# A Nanobody Interface with YneN

The target was the putative thiol:disulfide interchange protein YneN from Algoriphagus machipongonensis.

Target sequence: MLKDKLEDMEGNAFKLSDSEDQKLVVHFWATWCKPCIEELPALEKAELTLEQNNFRVLLVSEETTEEINDFLEKKKIDLESFRYKEALTNLKIYALPTTFVFNEKGEKTFSKTGRINWGSEEEIQEILNLPK

Starting nanobody, numbered sequentially: DVQLVESGGGLVQAGGSLGLSCAASGTISDSDRMGWYRQAPGKQREMVATSTNTYKTTYADSAKGRFTISRDNAKNTVYLQMNSLKPEDTAVYYCNYRKLYSEDIYKMYWGQGTQVTVSS

Folding the sequences together gives this model.
Amino acid sequence: MLKDKLEDMEGNAFKLSDSEDQKLVVHFWATWCKPCIEELPALEKAELTLEQNNFRVLLVSEETTEEINDFLEKKKIDLESFRYKEALTNLKIYALPTTFVFNEKGEKTFSKTGRINWGSEEEIQEILNLPK
Amino acid sequence: DVQLVESGGGLVQAGGSLGLSCAASGTISDSDRMGWYRQAPGKQREMVATSTNTYKTTYADSAKGRFTISRDNAKNTVYLQMNSLKPEDTAVYYCNYRKLYSEDIYKMYWGQGTQVTVSS
């Protein structure tokens, strides 16, 4: 399960109780991925709307926590971030960015390869209206 | 749309050397990065060395001074020369190719891996 393979930026395992009964926007990226980097500021702004609708945004990279932290601090991005402890190929992710959305039961209800326009009301509404 | 063919793995005694190669074919980018990753038993896959098509290289700390990545752009082939091998270098070594696929997508391609076993 995805949650069993995540570490926070301090190296602590992701706790299932912290995400119980929440919808998850899991956004996969890397510090070397230009389209990923370009959308981060807009995703940070969209997070407020997503949180108000019981979504939790998880920014996930397979890179080390040091690499992730150093990059995000330099770019001044304040998003909840995690390291995936295995290769992304184990999730069948071969392109970035990739976004998964999970409902409150942990079922994947959305998958997109490539950038999302996080500044678009229409695209945000698509996510908000995903099946429960 | 990119295929990777790896070769060069095998069994070697500690202190020995091995050369790996990986040829990429298909839709090749003018701006890409190729490299080698490895995964030891019970450990996560880690970067070993990468090279851009302008020959800018990056090495993991564990590889510096012992491993040399090189690249032949005419053949779209990357090589990893591994010297002074240690048992902890035992792993499956994977070729990686990365390119910007479109304005919105960065793609990664992986080989099937080649086993390197270093006996003490």
């Amino acid at each position: 399960m995805l949650k069993d393979k995540l570490e926070d930026m301090e190296g602590n395992a992701f706790k299932l109780s912290d995400s119980e009964d929440q919808k998850l926007v899991v956004h996969f990226w890397a510090t070397w991925c230009k389209p990923c980097i370009e959308e981060l500021p807009a995703l940070e702004k969209a997070e407020l709307t997503l949180e108000q609708n019981n979504f939790r945004v998880l920014l996930v990279s397979e890179e080390t926590t040091e690499e992730i932290n150093d990059f995000l601090e330099k770019k001044k991005i304040d998003l909840e971030s995690f390291r995936y402890k295995e290769a992304l190929t184990n999730l069948k992710i071969y392109a970035l960015p990739t976004t998964f959305v999970f409902n409150e039961k942990g079922e994947k209800t959305f998958s997109k390869t490539g950038r999302i326009n996080w500044g678009s009301e229409e695209e945000i509404q698509e996510i908000l209206n995903l099946p429960k | 749309d990119v295929q990777l063919v790896e070769s060069g793995g095998g069994l070697v005694q500690a202190g020995g050397s091995l050369g790996l190669s990986c040829a990429a074919s298909g839709t090749i980018s003018d701006s890409d990065r190729m490299g080698w990753y490895r995964q030891a038993p019970g450990k996560q896959r880690e970067m070993v060395a990468t090279s851009t098509n302008t020959y800018k290289t990056t090495y993991a700390d564990s590889a510096k001074g012992r491993f040399t990545i090189s690249r032949d752009n005419a053949k779209n082939t990357v090589y990893l020369q591994m010297n002074s091998l240690k048992p902890e270098d035992t792993a499956v070594y994977y070729c990686n190719y990365r390119k910007l696929y479109s304005e919105d997508i960065y793609k990664m391609y992986w080989g099937q891996g080649t086993q390197v076993t270093v006996s003490s």

All structures and outcomes described here were computed predictions, not measurements.

## CDR3 and the neighbouring loops

The first variant of the binder was T58->S + L100->R + M108->L. T58 in CDR2 had no steady contact. In CDR3, L100 lay against target P35, while M108 touched target W32, Y94 and A95 and shared a backbone hydrogen bond with Y94. As a result of these changes, predicted affinity fell sharply, and the starting design remained the parent. No reliable pose emerged, so contacts could not explain the loss.

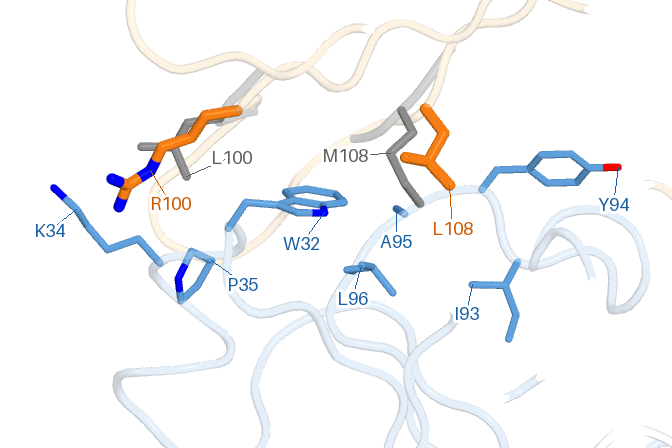
M108->L and L100->R near target W32, P35 and Y94, with old side chains gray, new ones orange and target residues blue. Only one of the repeated predictions is pictured each time, with dashes for its possible hydrogen bonds; the text counts only contacts that most of the models share.

L100->F + E103->I + I105->V altered three CDR3 residues: L100 on target P35, E103 grazing target P35 and R115, and I105 on target T113 and G114. Predicted affinity dropped far below that of the parent, which was kept. Again the binder had no dependable placement. Both variants had replaced L100, a suggestive but inconclusive coincidence.

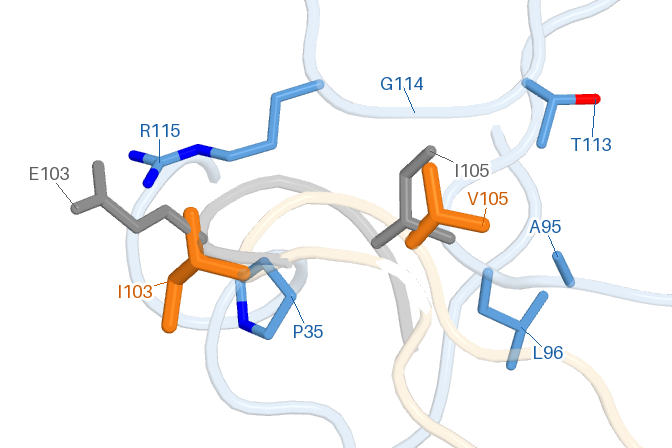
I105->V and E103->I near target P35, T113, G114 and R115.

In R33->Y + T52->P + R98->S + M108->L, neither R33 (CDR1) nor T52 (CDR2) had held a steady contact, whereas R98 (CDR3) and M108 both touched target W32. Against the parent, this combination likely won on binding, and it became the new parent. Y33 now met target W32, as did S98, while P52 made no lasting contact. L108 kept the backbone bond and rested on target Y94, A95 and L96. An aromatic partner for the tryptophan may have helped, though no change was isolated.

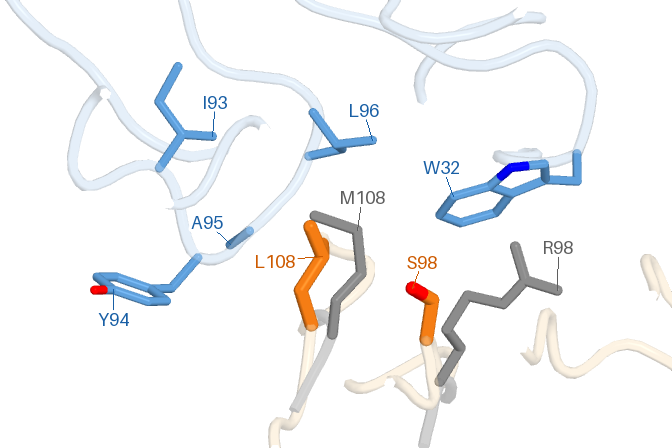
M108->L and R98->S near target W32, Y94, A95 and L96.

## CDR2 and the target's glutamates

K56->R + T58->S + I105->M came next. In this parent, CDR2's K56 formed a salt bridge with target E66, T58 hydrogen-bonded to target E67, and I105 touched target G114. The changes boosted predicted affinity and were carried forward. R56 bridged to E67 instead, while S58 and M105 preserved their predecessors' contacts. Arginine and serine converging on one carboxylate offered a plausible gain, but methionine could also have contributed.

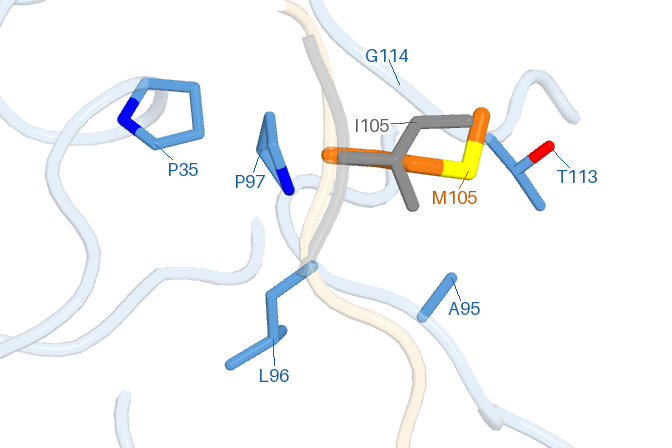
I105->M near target A95, T113 and G114.

## CDR3 from W32 to R115 of the target

S98->G + E103->D shortened two side chains, one touching target W32 and the other skimming target P35 and R115. The modelled grip was tighter than before, making this variant the parent. G98 had no steady contact, D103 remained peripheral, and the binder's L108 lost touch with target A95. The contacts did not explain the gain.

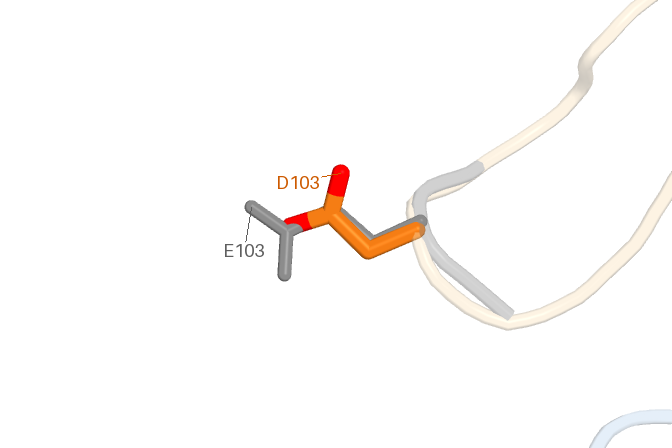
E103->D, with no target residue close enough to be drawn.

Y106->E replaced a CDR3 tyrosine that lay against target W32, C33 and P35 and made a backbone hydrogen bond with target L96. The variant was predicted to bind about equally, and the parent stayed. E106 retained those contacts and added a hydrogen bond to the backbone of target K34, while L108 reached target W32. These additions may have offset the lost ring.

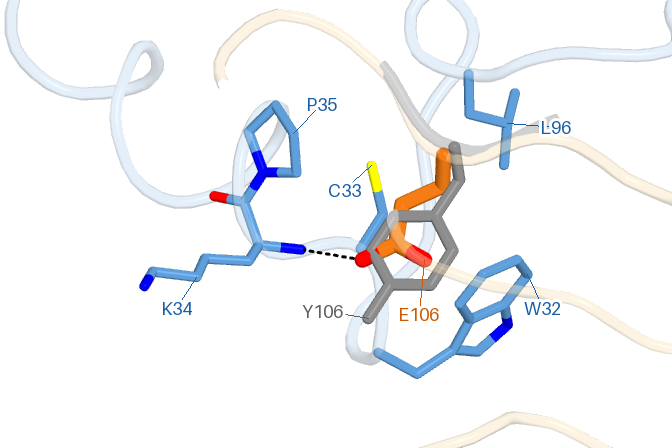
Y106->E near target W32, C33, K34, P35 and L96.

D104->Y + L108->V changed two CDR3 residues that each combined packing with a backbone hydrogen bond, D104 to target R115 and L108 to target Y94. As a result, computed affinity decreased, and the pair was dropped. Y104 kept both interactions, but V108 kept only the hydrogen bond. Valine may have been too short to pack against Y94.

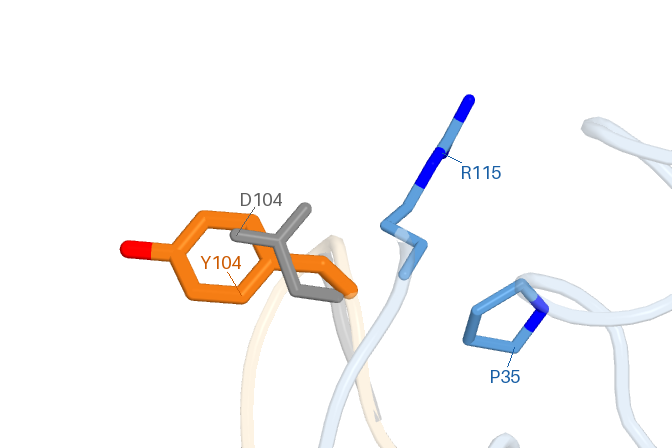
D104->Y near target P35 and R115.

Y33->L + R56->I + D103->M + Y106->K spanned all three loops. Y33 had touched target W32, R56 had bridged target E63 and E67, D103 had been marginal, and Y106 had covered target W32, C33 and P35. Predicted affinity fell far below the parent's, and none of the changes was kept. I56 lost both salt bridges, and K106 left P35, although it hydrogen-bonded to W32's backbone. L33 still touched W32, joined by L108, and M103 stayed marginal. Removing charge pairs while placing lysine on a largely nonpolar patch was probably costly.

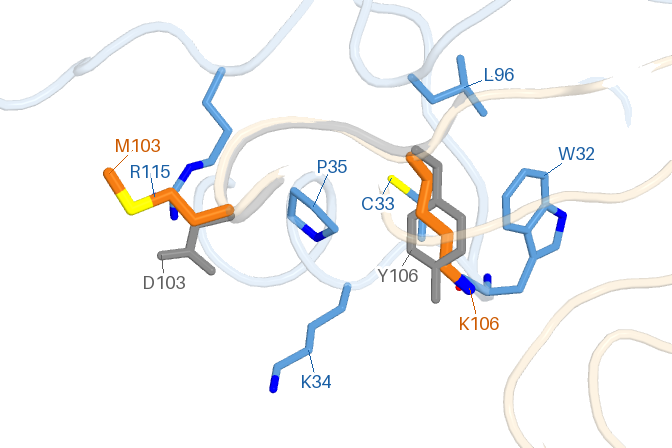
Y106->K and D103->M near target W32, C33, P35 and R115.

Y106->I changed only the residue on target W32, C33 and P35. Against the parent, it likely won on binding, and it was adopted. I106 touched the same three residues and kept the backbone bond to target L96. With no new partners to explain the gain, a compact, branched hydrophobe may simply have fitted better.

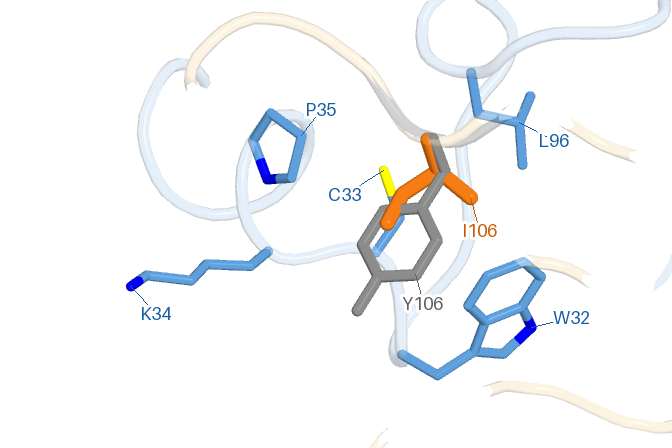
Y106->I near target W32, C33, P35 and L96.

M105->G removed the side chain resting on target T113 and G114. The change compromised predicted affinity and was discarded. G105 lost both contacts and only brushed target P35, L96 and P97. The cost probably came from lost packing, perhaps compounded by a more flexible loop.

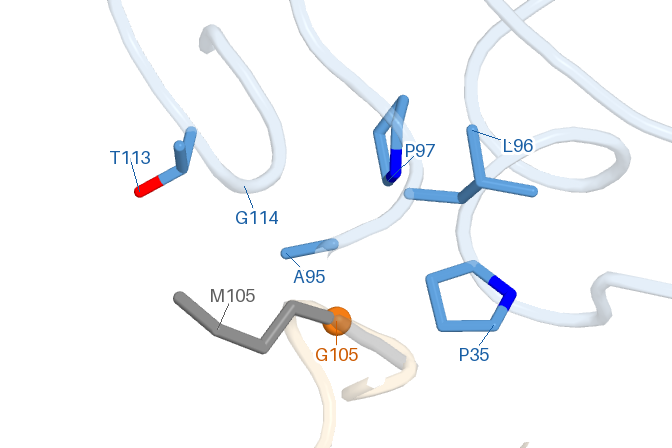
M105->G near target L96, P97, T113 and G114.

L100->F + I106->Q replaced two residues that shared target P35, with I106 also touching target W32 and C33. The modelled grip was much looser than before, so the parent stood. F100 had no steady contact, whereas Q106 kept the isoleucine's partners and L108 gained target W32. Since position 106 had tolerated polar glutamate and every L100 replacement had accompanied a large loss, phenylalanine was the stronger suspect, though it was never tested alone.

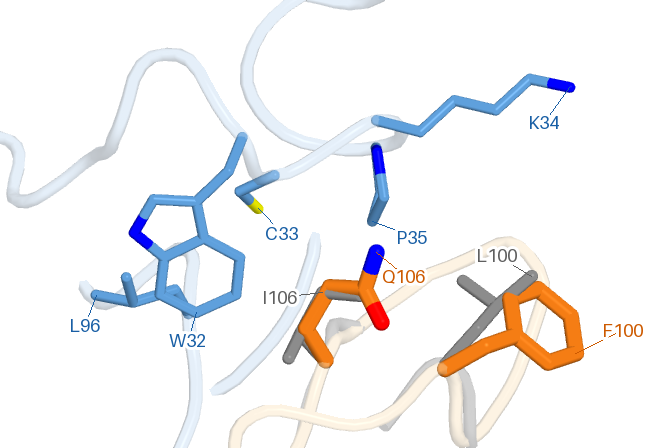
I106->Q and L100->F near target W32, C33 and P35.

D104->Y was then made alone, at the residue packed against and backbone-bonded to target R115. The variant was expected to bind about equally and was not adopted. Y104 preserved both interactions, suggesting that the negative charge was dispensable. This also pointed to L108->V as the cause of the earlier pair's loss, albeit on a different parent.

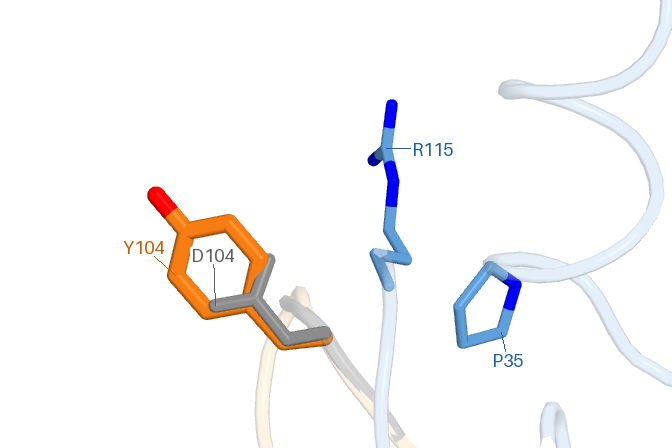
D104->Y beside target R115 and P35.

## The loops around target W32, Y94 and G114

P52->I + L108->Y replaced a proline that by now touched target W32 and the leucine on target Y94. As a result, predicted affinity decreased, and the parent was retained. I52 still met W32, and Y108 kept its backbone bond while touching target W32, Y94 and L96. Broader contact thus brought no benefit. The ring may have crowded the site, or the proline may have helped shape CDR2.

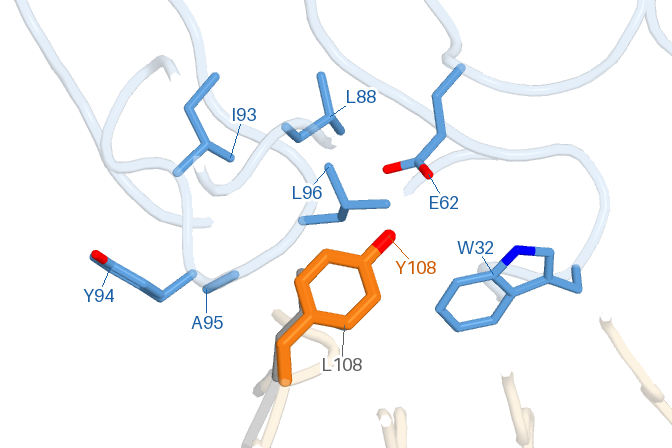
L108->Y near target W32, Y94 and L96.

Y33->L + P52->T + M105->R changed two residues on target W32 and the methionine on target T113 and G114. Computed affinity declined relative to the parent, and the changes were set aside. Each replacement kept the same partners, leaving the cause unclear. A lost aromatic ring, a looser CDR2 or a positive charge near target R115 could each have mattered.

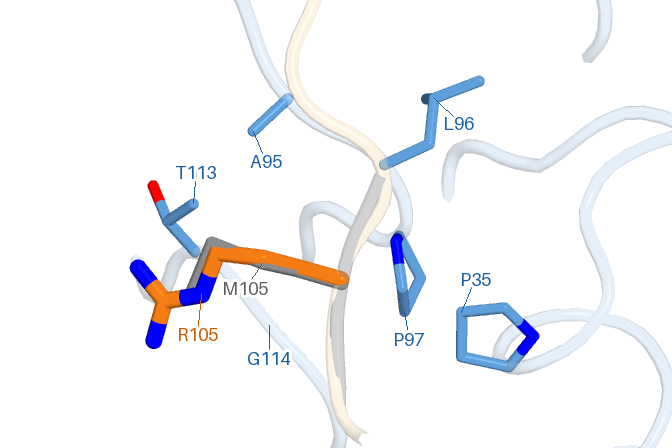
M105->R near target A95, T113 and G114.

D104->T put a small neutral side chain at the position paired with target R115. It likely tied on binding, and the parent was unchanged. T104 kept the packing and backbone bond, and M105 gained a contact with target A95. Similar predictions for aspartate, tyrosine and threonine implied that the main chain did most of the work here.

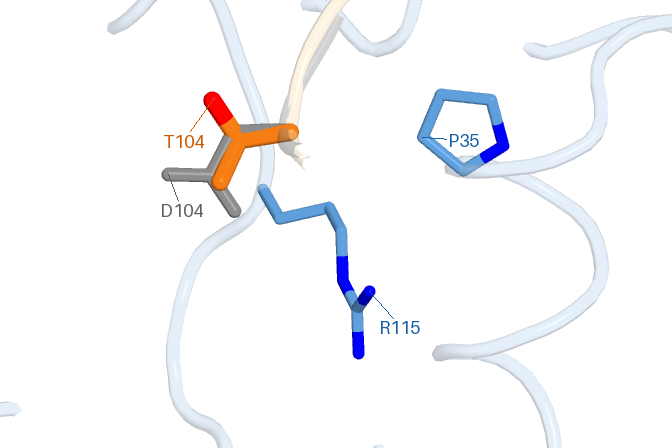
D104->T near target P35 and R115.

## The assembled interface

The best design was the parent established by Y106->I. It had a confidently modelled interface and was predicted to bind far better than the start. It carried R33->Y + T52->P + K56->R + T58->S + R98->G + E103->D + I105->M + Y106->I + M108->L.

Final sequence: DVQLVESGGGLVQAGGSLGLSCAASGTISDSDYMGWYRQAPGKQREMVATSPNTYRTSYADSAKGRFTISRDNAKNTVYLQMNSLKPEDTAVYYCNYGKLYSDDMIKLYWGQGTQVTVSS

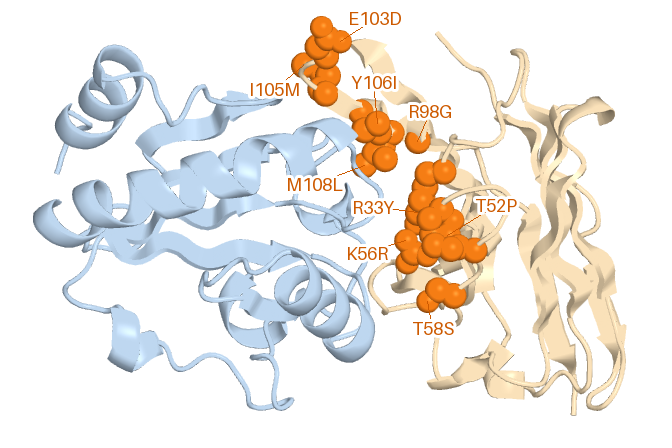
The whole final complex, with the target pale blue, the binder pale orange and side chains that differ from the start as orange spheres.

The predictions favored a CDR3 fastened by backbone hydrogen bonds from binder positions 104, 106 and 108 to target R115, L96 and Y94. Position 104 accepted varied side chains, while its neighbours did best with medium-sized hydrophobes: methionine at 105 on target T113 and G114, isoleucine at 106 on target W32, C33 and P35, and leucine at 108 on target Y94. Leucine at 100 also covered target P35.

Outside CDR3, the favored design set Y33 and P52 against target W32, and offered target E67 a positive charge from R56 and a hydroxyl from S58, although these changes were only tested in combinations. Its unchanged framework residues Y37, Q44, R45 and W110 met the target around E62, E86 to N90, and Y94.

The predictions argued most directly against glycine at binder position 105. More tentatively, they disfavored replacing L100, removing the charge at 56, placing lysine at 106, or making 108 either shorter or aromatic.